A tyrosine on a loop of this target, a toxin-antitoxin system protein from Neisseria, offers a binder both a ring to pack against and a hydroxyl to hydrogen-bond with.

The target sequence: MDSEAQRRHNRRIASIRTGKAWLMNDSKWQKIFDVVFAETGQQFAKAKMLGDERMYDMRLEIYSEDLRGYSDDWIAGPLKLSEIEYIETVLPPDVCAARLTQAIRERGQYEFEIKDQTLTIYGYL

The starting design, a 94-residue minibinder: DDILIIHQREIGGVTIVYAQVFDEEDRINRVSIYFDGGFLKVDVLNVDNEILSFEKPRDPSEDTELIADLGDGLRLTVVVDPDGRVYLKAEQIN

Predicted starting complex, target first:
């Protein structure tokens, strides 16, 4: 018997998605995490999940191969990449925003902004 | 009561279970269940962003039952059998 919790959650997520543009797949999240680490050394972010008012601490790492489609987060548990509305991370003070912007744009089409040394990457708008 | 098990993985022959426990308003308590140092451990990030931790010595020869109060009367019962299988039940207690 299919889980009632899973069906209810999936319906809620599907409803929220109808009103938004879905910008990121799992591969794009993996690529942008790699770019951010390579350019800044930053390993942590805060995530806003669809349908949840809270911000969760998140590692900029994909969970191991035995749990695909999730980011690693030891406090909140795994966060599903396809349900990330956006992430925010504070950049080290010596990171040049223009250079990071260029590095991100060289790797693909991403919706992001850098303001006041904070990088925001959008999964949905 | 609604529980979504996201993932189980093995560490030392015993799985770690990640679960989401929904309250009556469909808010999510995020739960991790694992073994460390001979203890059954349950860590929770509840709907109010409180971090709760529960632990109980594991009995490798009999079922181990741990009851975790998640807040607002929501109770999670965790049972681990000697083979390491994890059973979860959530119950709203007013």
């Amino acid at each position: 018997m299919d889980s009632e919790a899973q069906r209810r959650h999936n319906r809620r997520i599907a409803s929220i998605r109808t009103g938004k543009a879905w910008l990121m797949n799992d591969s794009k999240w993996q690529k942008i995490f790699d770019v951010v680490f390579a350019e800044t050394g930053q390993q942590f972010a805060k995530a806003k999940m669809l349908g949840d008012e809270r911000m969760y601490d998140m590692r900029l790492e994909i969970y191991s191969e035995d749990l695909r489609g999730y980011s690693d987060d030891w406090i909140a548990g795994p966060l599903k990449l396809s349900e990330i509305e956006y992430i925010e991370t504070v950049l080290p003070p010596d990171v040049c925003a223009a250079r990071l912007t260029q590095a991100i744009r060289e790797r693909g089409q991403y919706e992001f902004e850098i303001k006041d040394q904070t990088l925001t990457i959008y999964g949905y708008l | 009561d609604d529980i979504l098990i996201i993932h189980q993985r093995e560490i030392g022959g015993v799985t770690i279970v990640y679960a989401q426990v929904f309250d009556e308003e469909d808010r999510i308590n995020r739960v991790s269940i694992y073994f460390d140092g001979g203890f059954l451990k349950v860590d929770v990030l509840n709907v109010d962003n409180e971090i709760l931790s529960f632990e109980k010595p594991r009995d490798p020869s009999e079922d181990t039952e741990l009851i975790a109060d998640l807040g607002d009367g929501l109770r999670l019962t965790v049972v681990v059998d000697p083979d390491g299988r994890v059973y979860l039940k959530a119950e709203q207690i007013n």

That tyrosine is Y63. The site also takes in a helix carrying A5, Q6, R8 and H9, a strand bearing Y56, and loops around R54, D66 and P78. The binder meets them mainly with its strands. All structures and binding outcomes here are computed, and none is measured.

## Design 1: L4E+Y18F+R30N

Binder L4 rests on target Q6. Y18 hydrogen-bonds to target Y63 and lies on G77 and P78, while R30 bonds to Y56 and packs against A76. Relative to the start, these substitutions are likely detrimental to binding. F18 keeps G77 and P78 but loses Y63, and N30 touches only G77. E4 also comes close to the like-charged target D2, so any of the three may contribute.

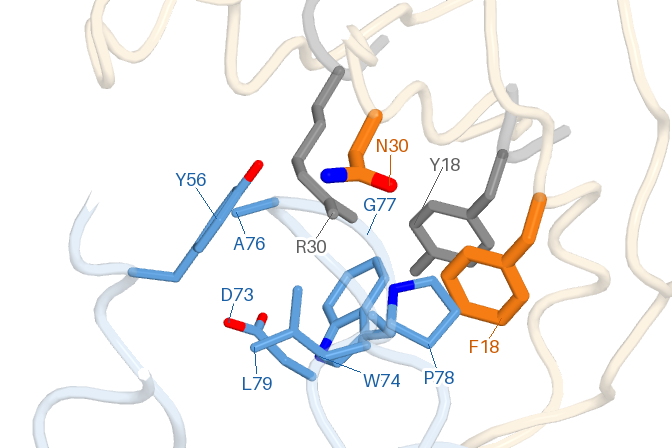
Y18F and R30N near target Y56, G77 and P78, with old side chains gray, new ones orange and target residues blue. The close-ups each come from a single predicted structure, whose polar contacts are dashed; the discussion ignores those that don't recur across predictions.

## Design 2: Y18R+N46Q+V47Q

Besides Y18, this changes binder N46, which has a backbone hydrogen bond with target R54, and V47, which grazes that arginine. The binder is predicted to bind far less tightly, with no reliable pose. A flexible, charged arginine may be a poor substitute for a ring lying on proline.

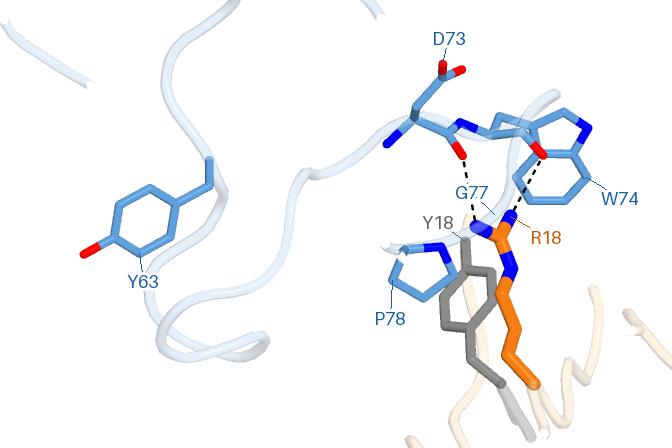
Y18R beside target Y63, G77 and P78.

## Design 3: R9Y+F22Q+D26E

Binder R9 hydrogen-bonds to target Y63, F22 covers A5 and H9, and D26 forms a salt bridge with R8. The computed outcome is strongly negative for binding. No credible complex emerges, perhaps because the loop and helix contacts are disturbed together.

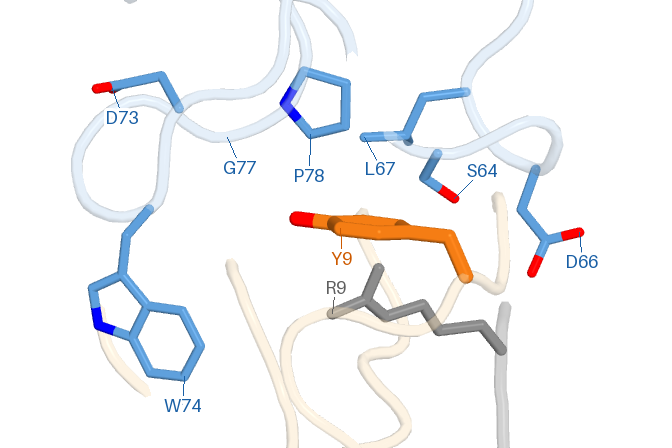
R9Y near target S64, D66 and L67.

## Design 4: I3M+Y18L

Binder I3 only brushes target S3 and A5, whereas Y18 spans Y63, G77 and P78. The pair is likely detrimental to binding. M3 barely reaches A5, L18 keeps only P78, and the binder shifts, losing target Q6 and Y70. Leucine probably lacks the reach and hydroxyl to bridge this patch.

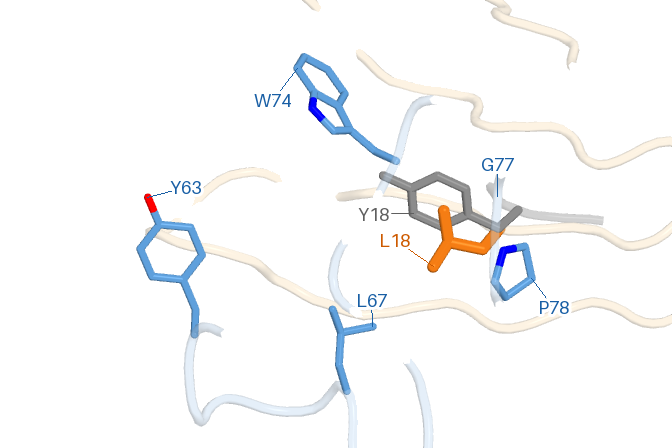
Y18L beside target Y63, G77 and P78.

## Design 5: D2L+R9N+D26Y

Binder D2 sits against target A5, R9 against Y63, and D26 against R8. Following these substitutions, binding is predicted to be much weaker, and the pose is uncertain. Removing both aspartates near the helix plausibly costs attraction to R8, though shortening R9 could matter as much.

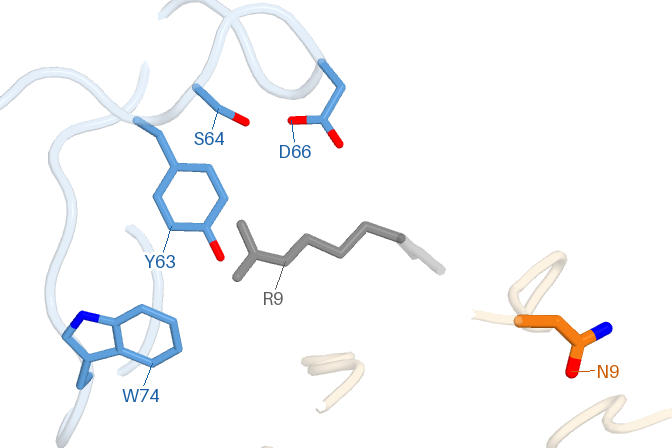
R9N, laid onto the earlier design's pose, near target Y63, S64 and D66.

## Design 6: D1S+R9K+I28P

Binder D1 has no stable contact, R9 engages target Y63, and I28 shares a backbone hydrogen bond with R54. The computed result is sharply negative, again without a dependable pose. Lysine keeps the charge but lacks arginine's flat, hydrogen-bonding head, a possible cause that this design cannot isolate.

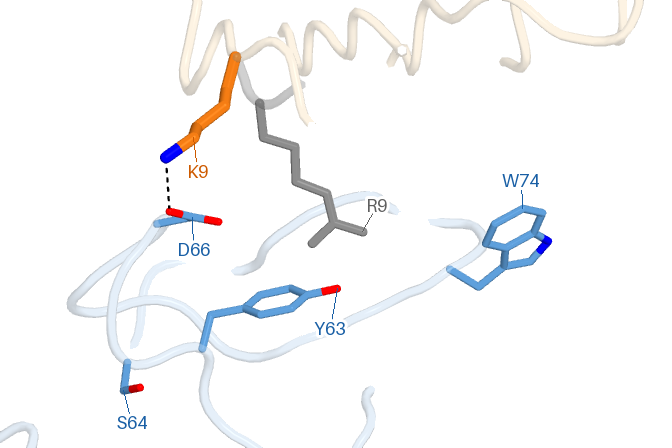
R9K near target Y63, S64 and D66.

## Design 7: L4Y+A19L+Q20M

Binder L4 touches target Q6, while A19 and Q20 have no steady partners. These substitutions are likely beneficial for binding, and this becomes the best design so far. Y4 covers both Q6 and H9, M20 grazes H9, and L19 stays clear of the target. Binder I3 gains a backbone bond with S3, and R30 trades its bond to Y56 for the backbone of A76 and P78. The larger ring probably fills out the helix contact, although the credit is shared.

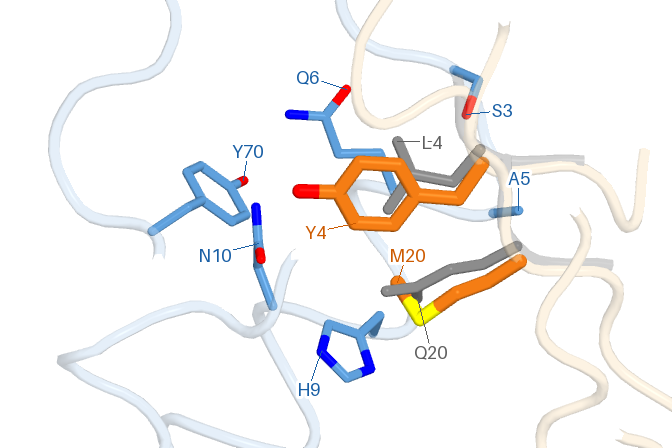
L4Y and Q20M near target A5, Q6 and H9.

## Design 8: Y4E+R30M+V47I

Binder Y4 lies on target Q6 and H9, R30 bonds to the A76 and P78 backbone, and V47 skims R54. This binder is expected to bind far less tightly than the best design so far, and cannot be placed with confidence. Glutamate gives up the ring and methionine cannot donate arginine's hydrogen bonds, so both are suspects.

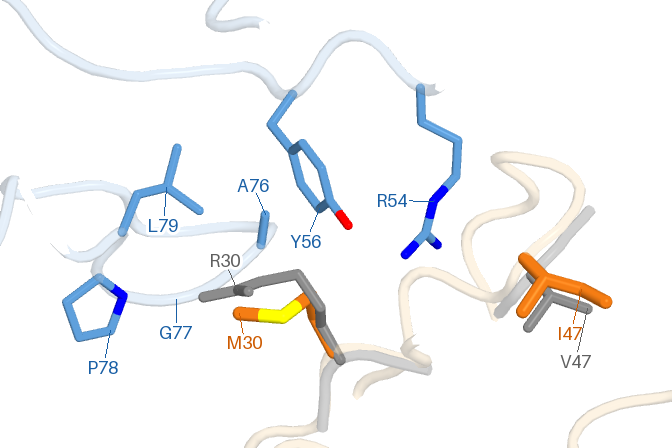
R30M and V47I near target R54, Y56, A76 and P78.

## Design 9: I6L+R9K+L45W

Binder I6 rests on target Y70, R9 now pairs with D66, and L45 sits on Y56 and A76. The computed outcome is strongly negative. L6 hardly reaches Y70, K9 holds no steady contact, and W45 lies on I75 and A76. The pose shifts and R30 loses A76, suggesting that tryptophan crowds it. Charge alone seems insufficient at position 9.

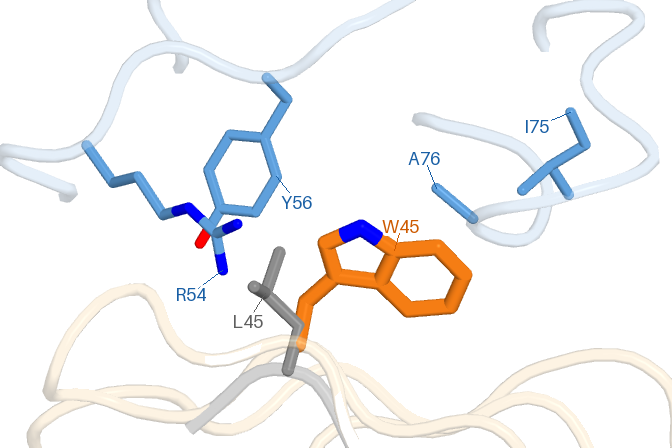
L45W near target Y56, I75 and A76.

## Design 10: D2Y+H7V+R30F

Binder D2 now forms a salt bridge with target R8, H7 packs against D66 and L67, and R30 holds the backbone of A76 and P78. The set is likely detrimental to binding. Y2 only brushes the helix and V7 keeps just L67. F30 packs on Y56, A76 and L79, but that apparently does not repay the lost polar contacts.

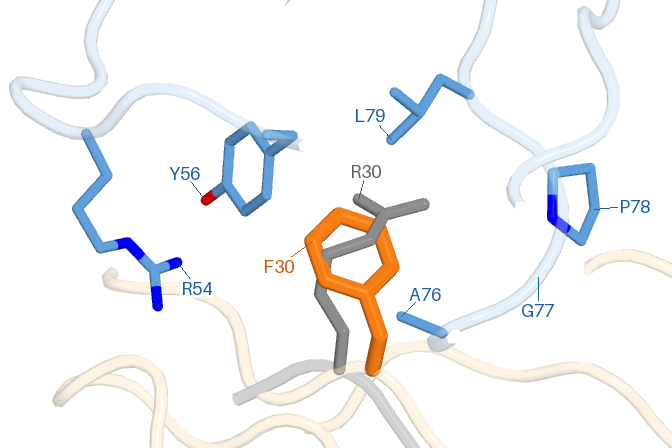
R30F near target Y56, A76 and L79.

## Design 11: I28P+Y87H

Binder I28 has its backbone bond with target R54, and Y87 has no steady contact. Following these substitutions, the binder is predicted to bind more tightly, and both are carried forward. P28 keeps the bond and adds packing on target D52, H87 stays off the target, and R9 settles against D66 and L67. Proline may stiffen the backbone in a useful shape. Its tolerance here suggests that design 6 suffered from another substitution.

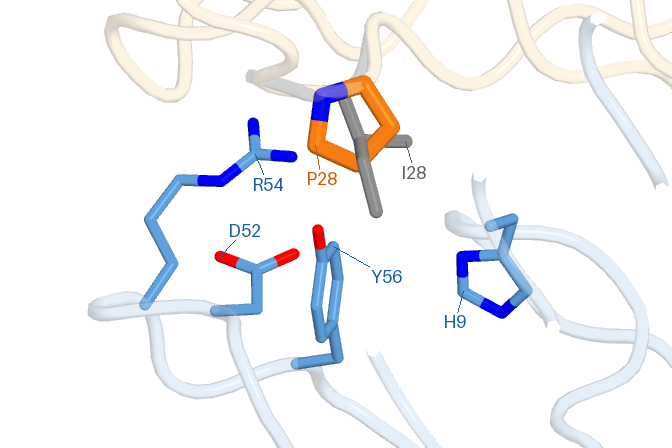
I28P near target D52, R54 and Y56.

## Design 12: Y18N+D26R

Binder Y18 now hydrogen-bonds to target D73 while lying on G77 and P78, and D26 still pairs with R8. Against the best design so far, the computed outcome is strongly negative, with no trustworthy pose. Asparagine is probably too short to do the tyrosine's job, and R26 would face a like charge.

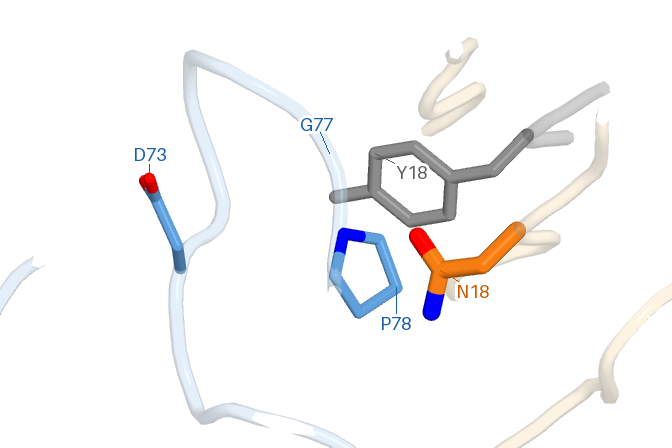
Y18N beside target D73, G77 and P78.

## Design 13: D1S+D43E+G84D

Binder D1 grazes the target from S3 to R8, while D43 and G84 have no lasting contacts. These substitutions are likely neutral for binding and are not kept. S1 remains peripheral, and E43 and D84 find no partners. Binder D26 gains a salt bridge with target R12, without evident benefit. With D1S tolerated too, R9K is the likeliest problem in design 6.

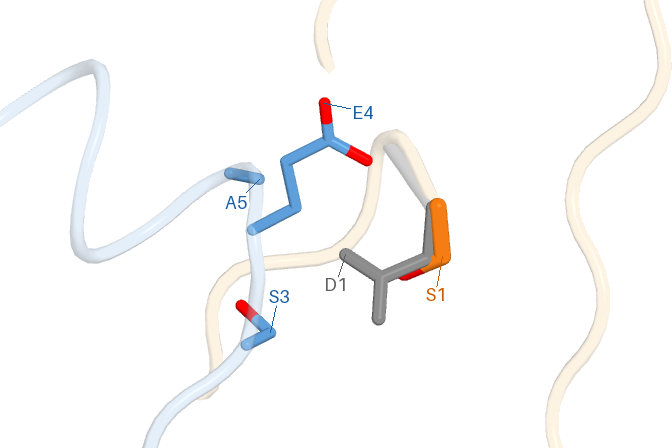
D1S near target S3, E4 and A5.

## Design 14: Y4R+Y18W+D26Q

Binder Y4 covers target A5, Q6 and H9, Y18 bonds to D73, and D26 pairs with R8. The binder is predicted to bind much less tightly, and no convincing pose is found. R4 brings positive charge to an arginine-rich helix, Q26 cannot form the salt bridge, and tryptophan may not fit the tyrosine's place.

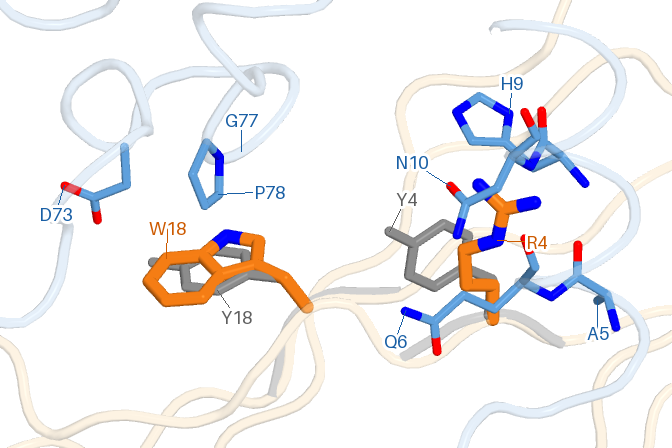
Y18W and Y4R, laid onto the earlier design's pose, near target Q6, H9, D73 and P78.

## Design 15: Y4F+F22Y+N49P

Binder Y4 and F22 both lie on target A5 and H9, with Y4 also on Q6, while N49 brushes R54. The computed effect on binding is strongly negative. F4 keeps the same packing, Y22 bonds to H9 but leaves A5, and P49 loses R54. The binder's I3 bond to S3 and R9 bridge to D66 also go. These modest local changes do not readily explain so large a drop.

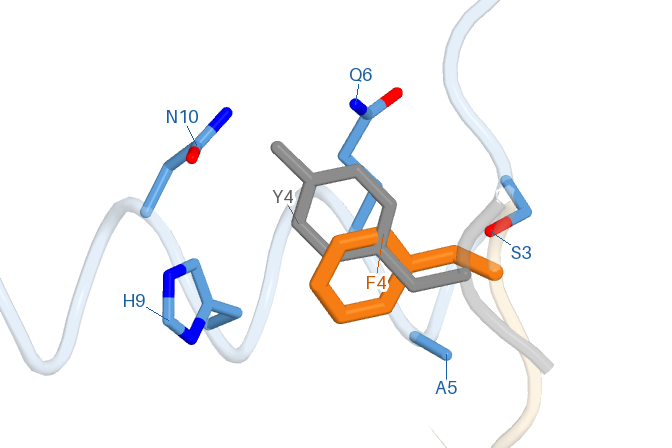
Y4F near target A5, Q6 and H9.

## Design 16: E10L+Y18M

Binder E10 barely meets target D66, and Y18 spans D73, G77 and P78. The pair is likely very detrimental to binding. L10 has no steady contact and M18, like leucine earlier, retains only P78. Hydrophobic bulk alone seems unable to replace a ring tipped with a hydroxyl.

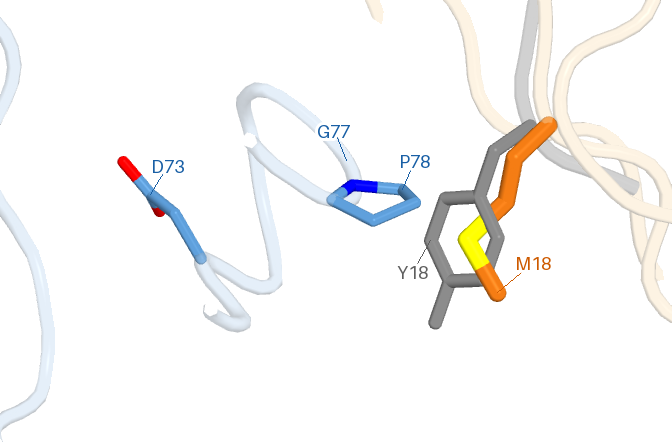
Y18M beside target D73, G77 and P78.

## Design 17: R9F+R30T+L45M

Binder R9 bonds to target S64 and forms salt bridges with D66, D72 and D73, while R30 and L45 share Y56 and A76. Following these substitutions, predicted binding is far weaker. F9 keeps only L67, T30 and M45 hold Y56 but lose A76, and Y18 loses D73. Removing both arginines probably leaves the acidic side chains and exposed backbone without partners.

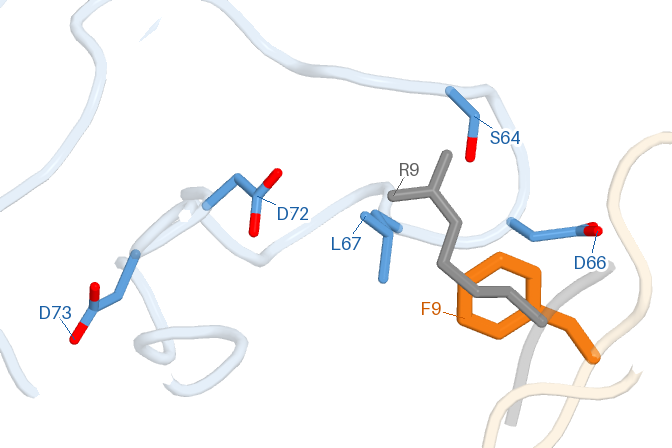
R9F near target D66, L67, D72 and D73.

## Design 18: D36N+D48K+Q92L

Binder D48 just grazes target R54, and D36 and Q92 have no steady contacts. The computed outcome is positive for binding, and all three are kept. K48 still only grazes R54, and N36 and L92 stay off the target. Binder H7 now packs on Y63, D66 and L67, while R9 loses S64 and its packing on D66. The contacts do not explain the gain, though a less negative binder might suit the acidic loop.

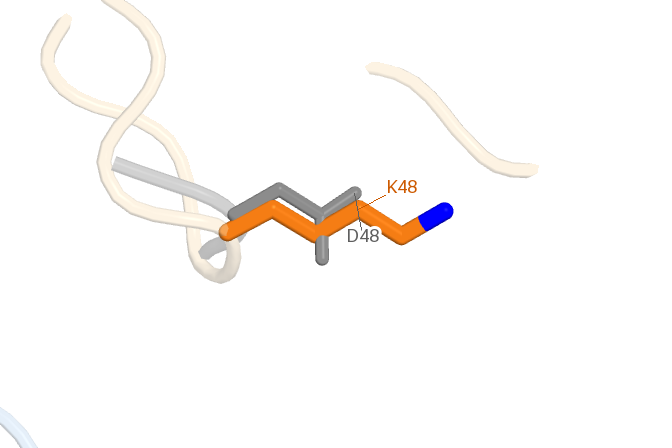
D48K, with no target residue close enough to be drawn.

## What the target asks of a binder

Design 18 is the best overall, carrying L4Y+A19L+Q20M+I28P+D36N+D48K+Y87H+Q92L. It is predicted to bind far better than the start, with a confidently modelled interface.

Its sequence: DDIYIIHQREIGGVTIVYLMVFDEEDRPNRVSIYFNGGFLKVDVLNVKNEILSFEKPRDPSEDTELIADLGDGLRLTVVVDPDGRVHLKAELIN

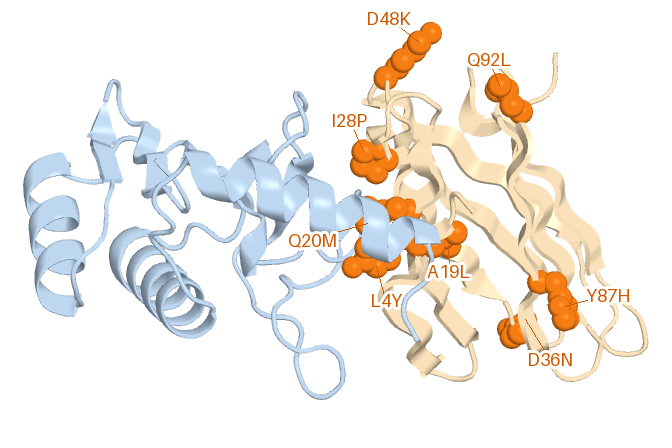
The final complex, with the target pale blue, the binder pale orange and side chains that differ from the start as orange spheres.

Because substitutions always came in groups, preferences at single positions are inferences. The predictions most consistently favor keeping binder R9, Y18 and R30. Position 9 wants arginine, which reaches Y63 or the nearby aspartates depending on the model. Position 18 wants tyrosine, with its ring on G77 and P78 and its hydroxyl available to Y63 or D73. Position 30 wants arginine, packing on Y56 and bonding to the A76 and P78 backbone.

Against the target's helix, the models favor aromatic Y4 and F22 over H9, with aspartates at 2 and 26 facing R8. Binder P28 and N46 hold target R54 through backbone bonds, while I6, L45 and I51 provide aliphatic packing on Y70, Y56 and I75 respectively, and H7 covers Y63, D66 and L67.

The predictions argue against replacing R9, Y18 or R30, even with close relatives such as lysine at 9 or phenylalanine at 18. They also discourage a charge at 4, tryptophan at 45, and giving up the aspartates that face R8.